User: What chemical problem does this site on the Sm domain-containing protein from Paenibacillus pose for a nanobody?

Target sequence: MLDQQQSTQPTFDQNMFLNTLRKKRTKCTVITVNGVQIKGTIGAFDKYVIVLQDSFGKQHTLYKSALSTIIPEFPVDLHPSSASQ

Starting nanobody: QVQLQESGGGLVMTGGSLRLSCAVSGRISGNYALAWFRQAPGKEREFVSGMEWSSGTTYSADSVKDRFTISRDKTKNTVYLQMNSLKPEDTAVYYCAAAYALIFSGRPFPAAFQYWGQGTQVTVSS

Backbone model:
Amino acid sequence: MLDQQQSTQPTFDQNMFLNTLRKKRTKCTVITVNGVQIKGTIGAFDKYVIVLQDSFGKQHTLYKSALSTIIPEFPVDLHPSSASQ
Amino acid sequence: QVQLQESGGGLVMTGGSLRLSCAVSGRISGNYALAWFRQAPGKEREFVSGMEWSSGTTYSADSVKDRFTISRDKTKNTVYLQMNSLKPEDTAVYYCAAAYALIFSGRPFPAAFQYWGQGTQVTVSS
Repeated sequence: MLDQQQSTQPTFDQNMFLNTLRKKRTKCTVITVNGVQIKGTIGAFDKYVIVLQDSFGKQHTLYKSALSTIIPEFPVDLHPSSASQ
Repeated sequence: QVQLQESGGGLVMTGGSLRLSCAVSGRISGNYALAWFRQAPGKEREFVSGMEWSSGTTYSADSVKDRFTISRDKTKNTVYLQMNSLKPEDTAVYYCAAAYALIFSGRPFPAAFQYWGQGTQVTVSS
């Protein structure tokens, strides 16, 4: 249970990133594995899918296995203080 | 603002090795992906190898995954590409790129990357 998953997880994880984008309604470009680009905001997500709402109000339900990248329009702060390193 | 500077390119014989370096200026967090792309004359820029900065998770194109290894040194803020068993087909300008993005596939597109270095030439002669 712990060996591959989460016991030593760094401070960043995918769900934290996705949830921050959803909560802040950050505009994103989603690129599929075939190179199709879809712009919108994340409305919901779970283990398998991401729901993206575009500027025309259409919802796109996208399997994570069909995604290449999600690119927010702006960097988002995932930490309570600045992430100076 | 992130700035990238490649080094380590040059001329090498078939079968030889090179190590490329990409010095990163500015702050990057666990949200950043670093990658190497290459572009041969007359061809489109193609993905070579990349990593998620914080986790160290790596991805490589199938054509190079047995020969090229991406790595990083967090204390030097530097990404490396170790290229072994070089072939004439590896001749290209190699670019370091960075993206503030979530990567789901081991083949990200150049369009996903916001920051690019100027490139370093690698030439493999027979």

Model: The site combines oily side chains with a strand whose backbone offers hydrogen bonds, so a binder must cover the former while lining up with the latter. The starting nanobody does this mainly through CDR3, which pairs with target S68 and I70.

All structures here are computed, as is every verdict on whether binding rises, falls or holds. Numbering is sequential along each chain, not an antibody scheme. Each round makes replacements in the reference, the best binder so far.

User: True or false: F104P in CDR3 would boost affinity for the target.

Model: False; predicted affinity drops sharply. Binder F104 touches target Q14, I50, K64, L67, S68 and I70, and its backbone hydrogen-bonds to S68. With proline, no reliable bound arrangement emerges. Proline lacks an amide hydrogen and constrains the backbone, which probably disrupts strand pairing.

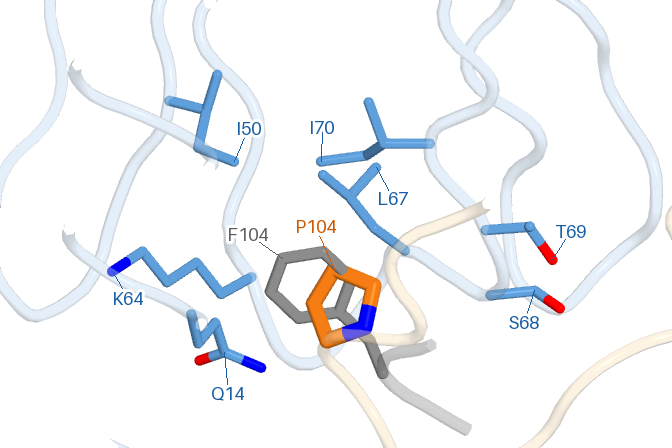
F104P near target I50, L67, S68 and I70, with the old side chain gray, the new one orange and target residues blue. Dashes in these pictures mark polar contacts in a single prediction; the text counts only contacts that most of the models share.

User: After F104L, does the nanobody bind more or less avidly?

Model: More avidly, the predictions suggest. Leucine keeps the backbone bond to target S68 and narrows its packing to L67 and I70, while binder L102 gains contact with I70. A smaller, flexible nonpolar side chain may let the loop settle better. F104L enters the reference.

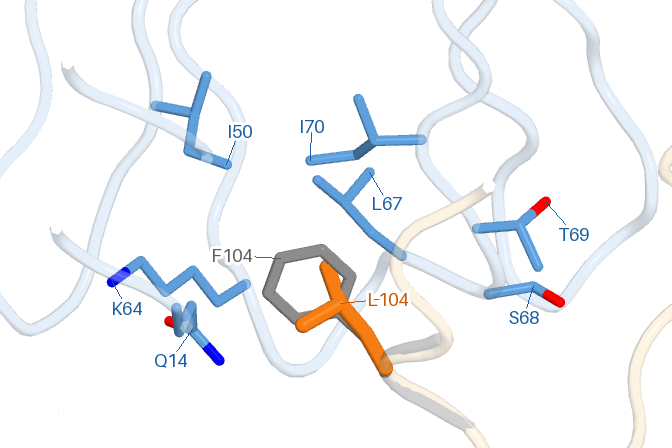
F104L beside target L67, S68 and I70.

User: Is binding lost with N31G in CDR1?

Model: No, it is predicted to improve. Binder N31 rests against target F17, whereas glycine only grazes F17 and L78. Removing a polar amide from an oily surface may help, as may glycine's backbone freedom. N31G is carried forward.

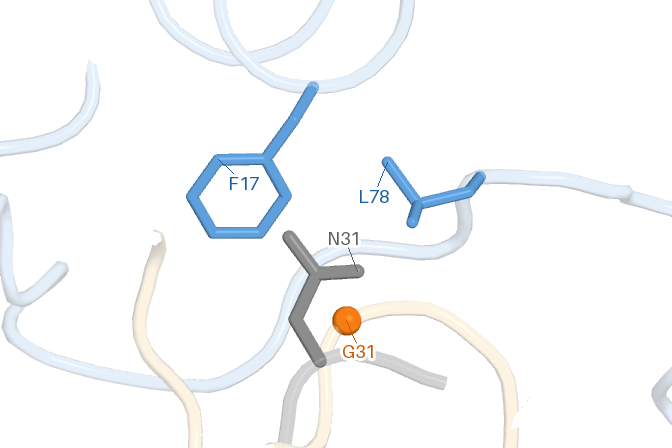
N31G near target F17 and L78.

User: True or false: R27S, also in CDR1, would raise affinity.

Model: False; computed affinity stays about level. Neither arginine nor serine makes lasting contact with the target, and the reference keeps R27.

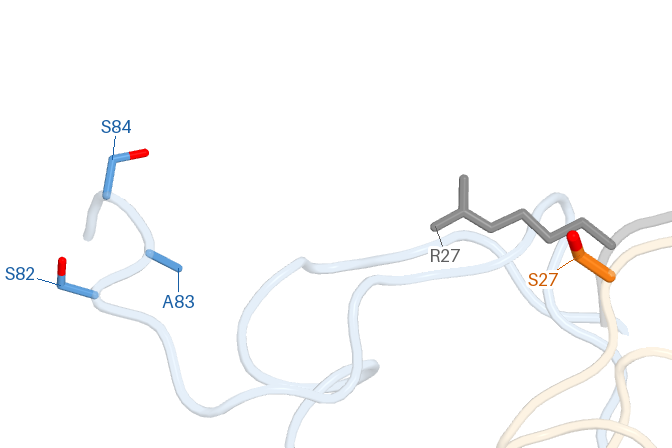
R27S with target S82, A83 and S84.

User: Does Y32K in CDR1 make binding more or less avid?

Model: Much less avid, as modelled. Binder Y32 only brushes target P75, and lysine has no stable contact. So small a contact hardly explains the drop; the tyrosine may support the binding loops.

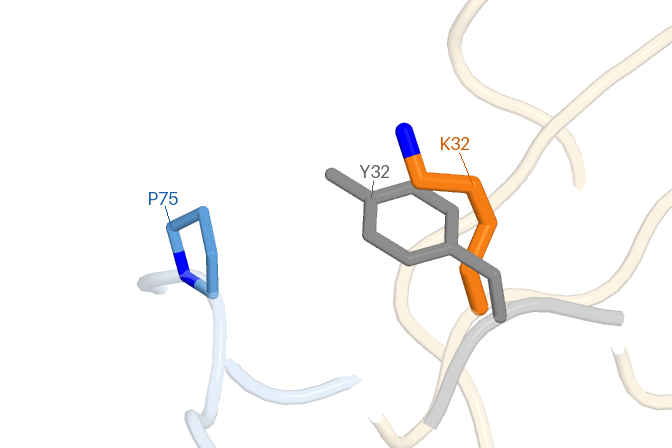
Y32K near target P75.

User: Is binding lost with L102Q+S105L+F109W in CDR3?

Model: Yes, predicted binding declines steeply, with no dependable docked structure. In the reference, binder L102 lies against target Q14, F17, L18 and I70, binder S105 bonds to S68, and binder F109 covers I31, V33, G35 and S68. Added polarity at 102 or bulk at 109 could hurt, but the effects cannot be separated.

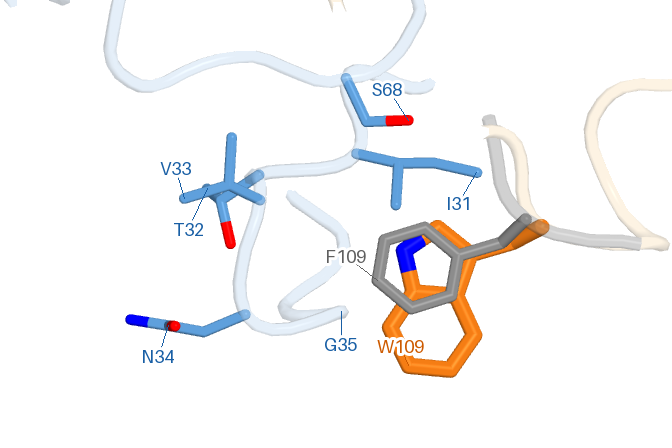
F109W among target I31, V33, G35 and S68.

User: True or false: Y100I in CDR3 would strengthen binding.

Model: False; predicted affinity goes down. Isoleucine still meets target F17, P72 and P75 but gives up tyrosine's packing and hydrogen bond with V76. Binder A101 also loses target I71. A short, branched side chain probably spans this patch less well than a ring.

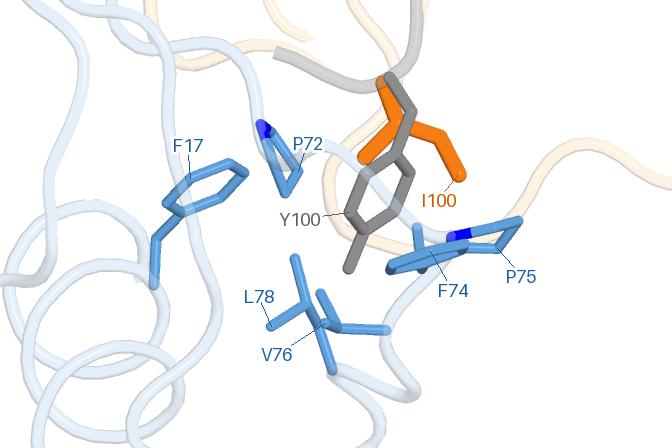
Y100I facing target F17, P72, P75 and V76.

User: After R27H, is binding more or less avid?

Model: Apparently neither; modelled binding looks unchanged. Like arginine and serine, histidine finds no regular partner on the target. R27 stays.

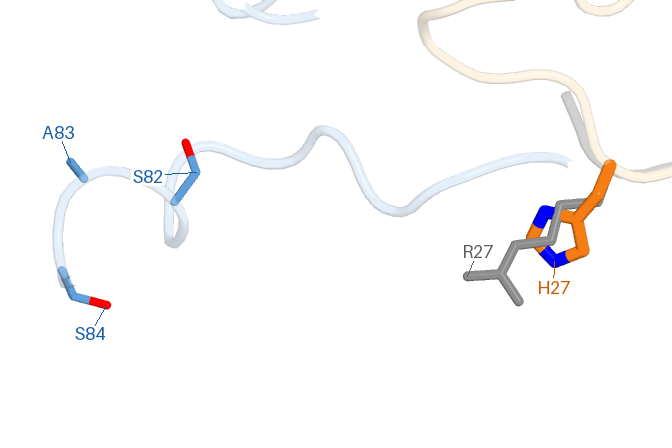
R27H with target S82, A83 and S84.

User: Is binding lost with R27F+L102F+S105A?

Model: Yes, it is predicted to fall heavily. Binder F27 stays clear of the target. Binder F102 retains the backbone bond to target I70 but stops packing against L18 and I70, and binder A105 bonds to target L67 instead of S68. A ring fitting poorly at 102 is plausible, though not isolated.

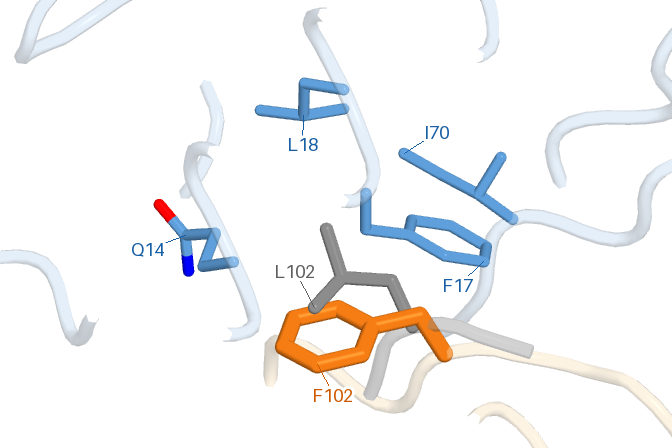
L102F among target Q14, F17, L18 and I70.

User: True or false: S105N alone would boost affinity.

Model: False; expected affinity is essentially level. Asparagine trades serine's contacts with target S68 for packing on V33 and hydrogen bonds to the S65 and L67 backbone. The exchange seems even, and the reference stands.

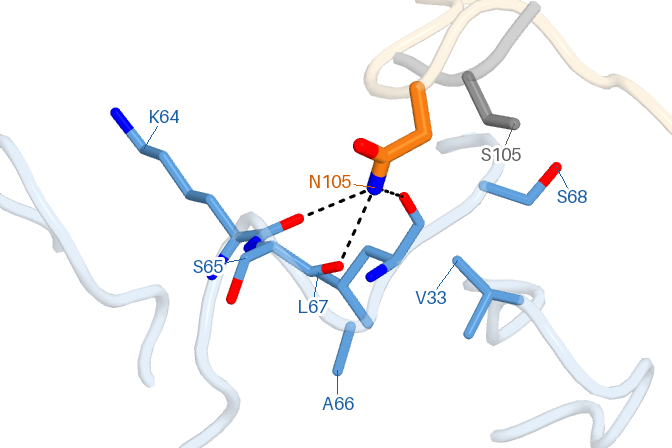
S105N near target V33, S65, L67 and S68.

User: With R107L in CDR3, is binding more or less avid?

Model: Neither, by prediction. Arginine scarcely reaches target S68, while leucine bonds to it through its backbone. Binder S105 shifts from S68 to target K64, S65 and L67. This stretch seems able to rearrange at little cost. R107 stays.

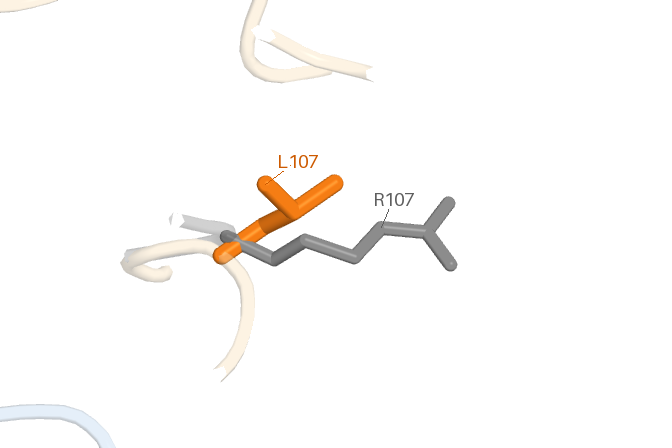
R107L, with no target residue close enough to be drawn.

User: Is binding lost with F109H?

Model: Yes, computed binding declines greatly. Histidine keeps target I31 and G35 and makes a backbone hydrogen bond to S68, but loses the packing against V33 and S68. Binder L102 also swaps side-chain contact with target I70 for F12. A smaller, polar ring likely covers this nonpolar strand surface poorly.

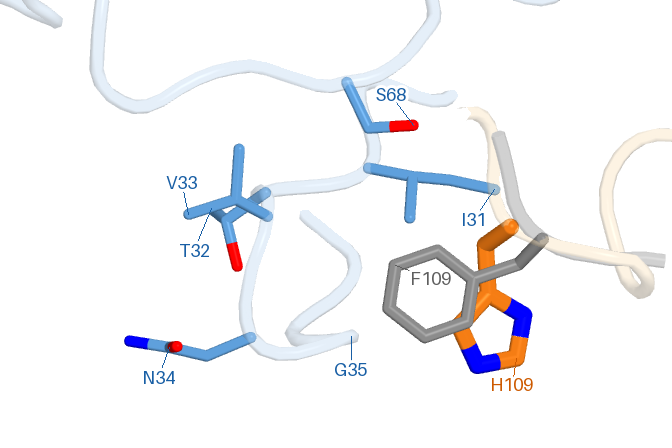
F109H against target I31, V33, G35 and S68.

User: True or false: S105T would increase affinity.

Model: False; predicted affinity holds roughly steady. Threonine touches target V33 and releases S68, which the backbone of binder R107 now engages, perhaps compensating. Serine remains.

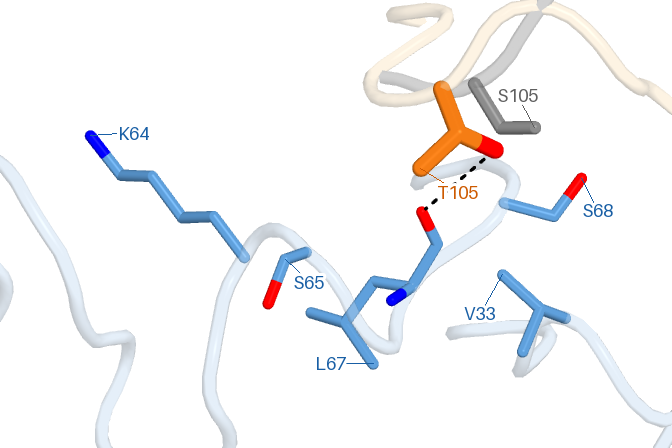
S105T near target V33 and S68.

User: After Y32Q, does the nanobody bind more or less avidly?

Model: Less avidly, in the prediction. The light touch on target P75 disappears, and binder S105 no longer packs against target S68. An uncharged replacement suffers too, so lysine's charge is unlikely to be the whole explanation at this position.

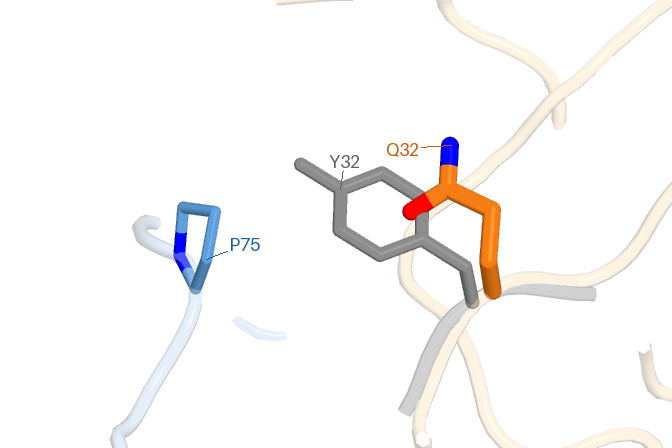
Y32Q near target P75.

User: Is binding lost with Y32F?

Model: Yes, modelled binding declines. Phenylalanine makes no persistent target contact, and binder Y100 loses its packing on target F17 and P72 and its hydrogen bond to V76. All three replacements lack tyrosine's hydroxyl, which may help hold CDR3 in position.

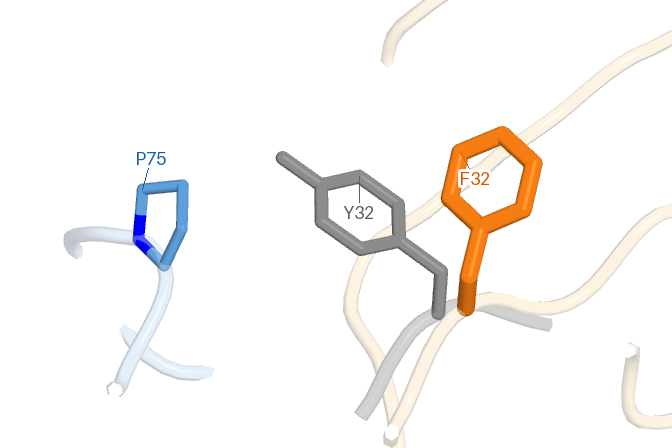
Y32F near target P75.

User: True or false: G31N+E52R+Y100F would boost affinity.

Model: False; predicted affinity plunges. The restored binder N31 leans on target L78. In CDR2, E52 sits near the like-charged target D13, but arginine forms no salt bridge there and merely skims F17. Binder F100 keeps tyrosine's packing without its hydrogen bond. Undoing the helpful N31G may contribute, but the blame cannot be assigned.

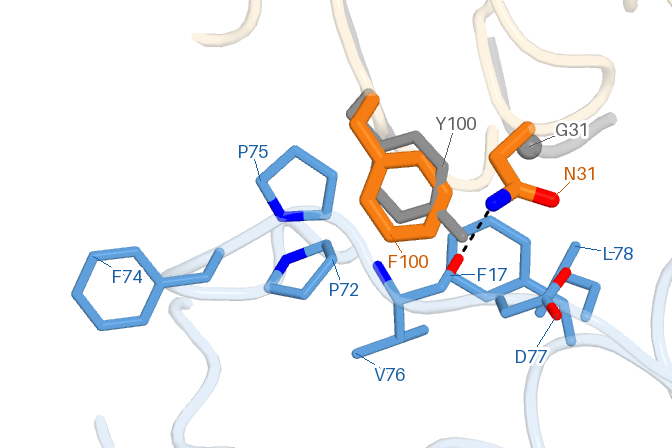
Y100F and G31N with target F17, P72, P75, V76 and L78.

User: After E52Q+S54G+Y100F, is binding more or less avid?

Model: More avid, according to the predictions. Binder Q52 removes the negative charge near target D13 and packs against F12. Its CDR2 neighbor G54 lightly touches F12, where serine grazed D13. Binder F100 covers target F17, P72, P75 and V76 and adds L78, while binder L102 trades packing on target I70 for F12.

Less repulsion and wider nonpolar coverage could both help. No single replacement earns the credit, though the hydroxyl at 100 appears dispensable here. All three join the reference.

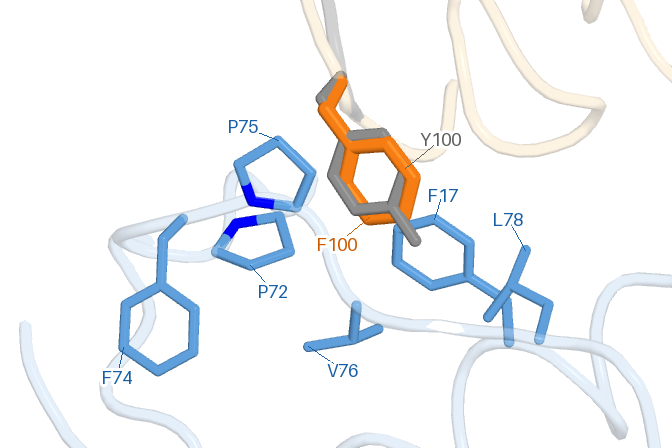
Y100F against target F17, P72, P75, V76 and L78.

User: Is binding lost with S105Y?

Model: No, it is predicted to be preserved. Tyrosine lies against target S65, and the backbone bond moves from S68 to L67. Even a large ring seems to fit here, but without a clear gain, so S105 stays.

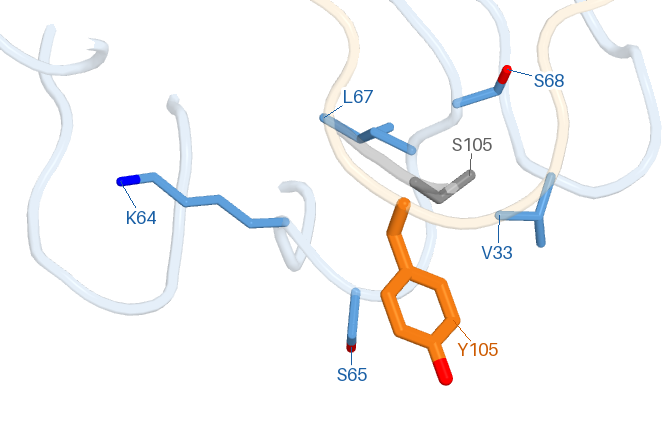
S105Y beside target S65, L67 and S68.

User: True or false: S55G+L102I+F109L would raise affinity.

Model: False; computed affinity goes down. In CDR2, glycine loosens serine's contact with target F12. Binder I102 keeps target F17, L18 and the backbone bond, and gains I70 packing, but loses F12 and Q14. Binder L109 only skims the strand surface that phenylalanine covers. Thinner packing is a likely cause, though no one replacement is isolated.

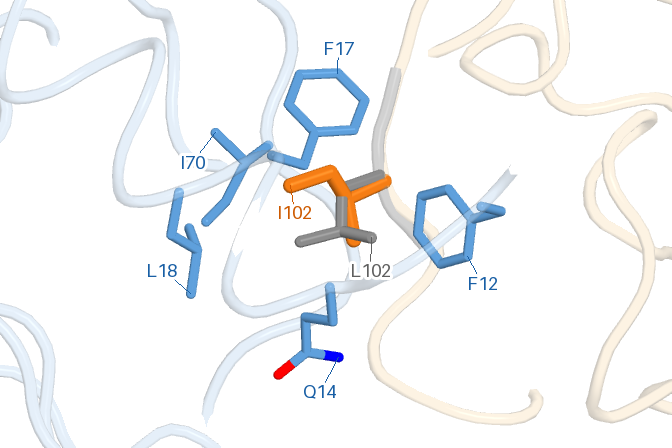
L102I among target F12, Q14, F17, L18 and I70.

User: Which design comes out best, and what does this target want?

Model: The best carries N31G+E52Q+S54G+Y100F+F104L. It is predicted to bind far better than the starting nanobody, with a confidently modelled interface.

Best sequence: QVQLQESGGGLVMTGGSLRLSCAVSGRISGGYALAWFRQAPGKEREFVSGMQWGSGTTYSADSVKDRFTISRDKTKNTVYLQMNSLKPEDTAVYYCAAAFALILSGRPFPAAFQYWGQGTQVTVSS

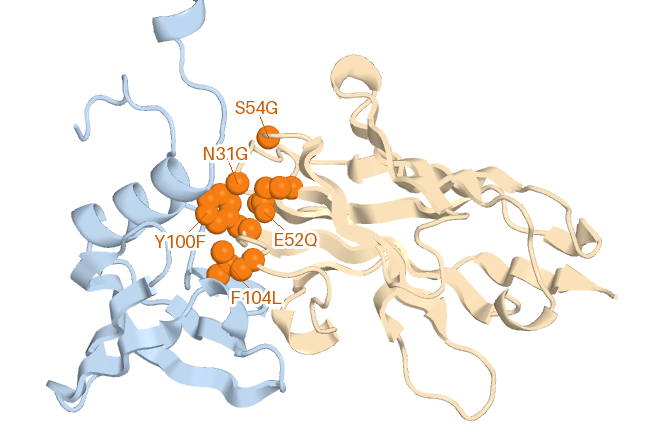
The whole final complex, target pale blue and binder pale orange, with side chains that differ from the start as orange spheres.

The predictions favor a CDR3 that pairs its backbone with target I70 and S68, through binder 102 and 104, and lays nonpolar side chains alongside. They prefer leucine at 104, against target L67 and I70, an aromatic ring at 100, over F17 and the P72 to L78 stretch, and phenylalanine at 109, over I31, V33 and G35. Leucine at 102 appears well suited to target F12, F17 and L18, though its alternatives come only in combinations. Binder A101 and A112 add contact with target I71.

Outside CDR3, they favor glycine at binder 31, tyrosine at 32 and, with less certainty, neutral glutamine at 52 with glycine at 54. Binder 27, 105 and 107 tolerate every single replacement tried. The predictions argue against proline at 104, histidine at 109, isoleucine at 100, and replacing binder Y32 just because it has so little direct contact with the target.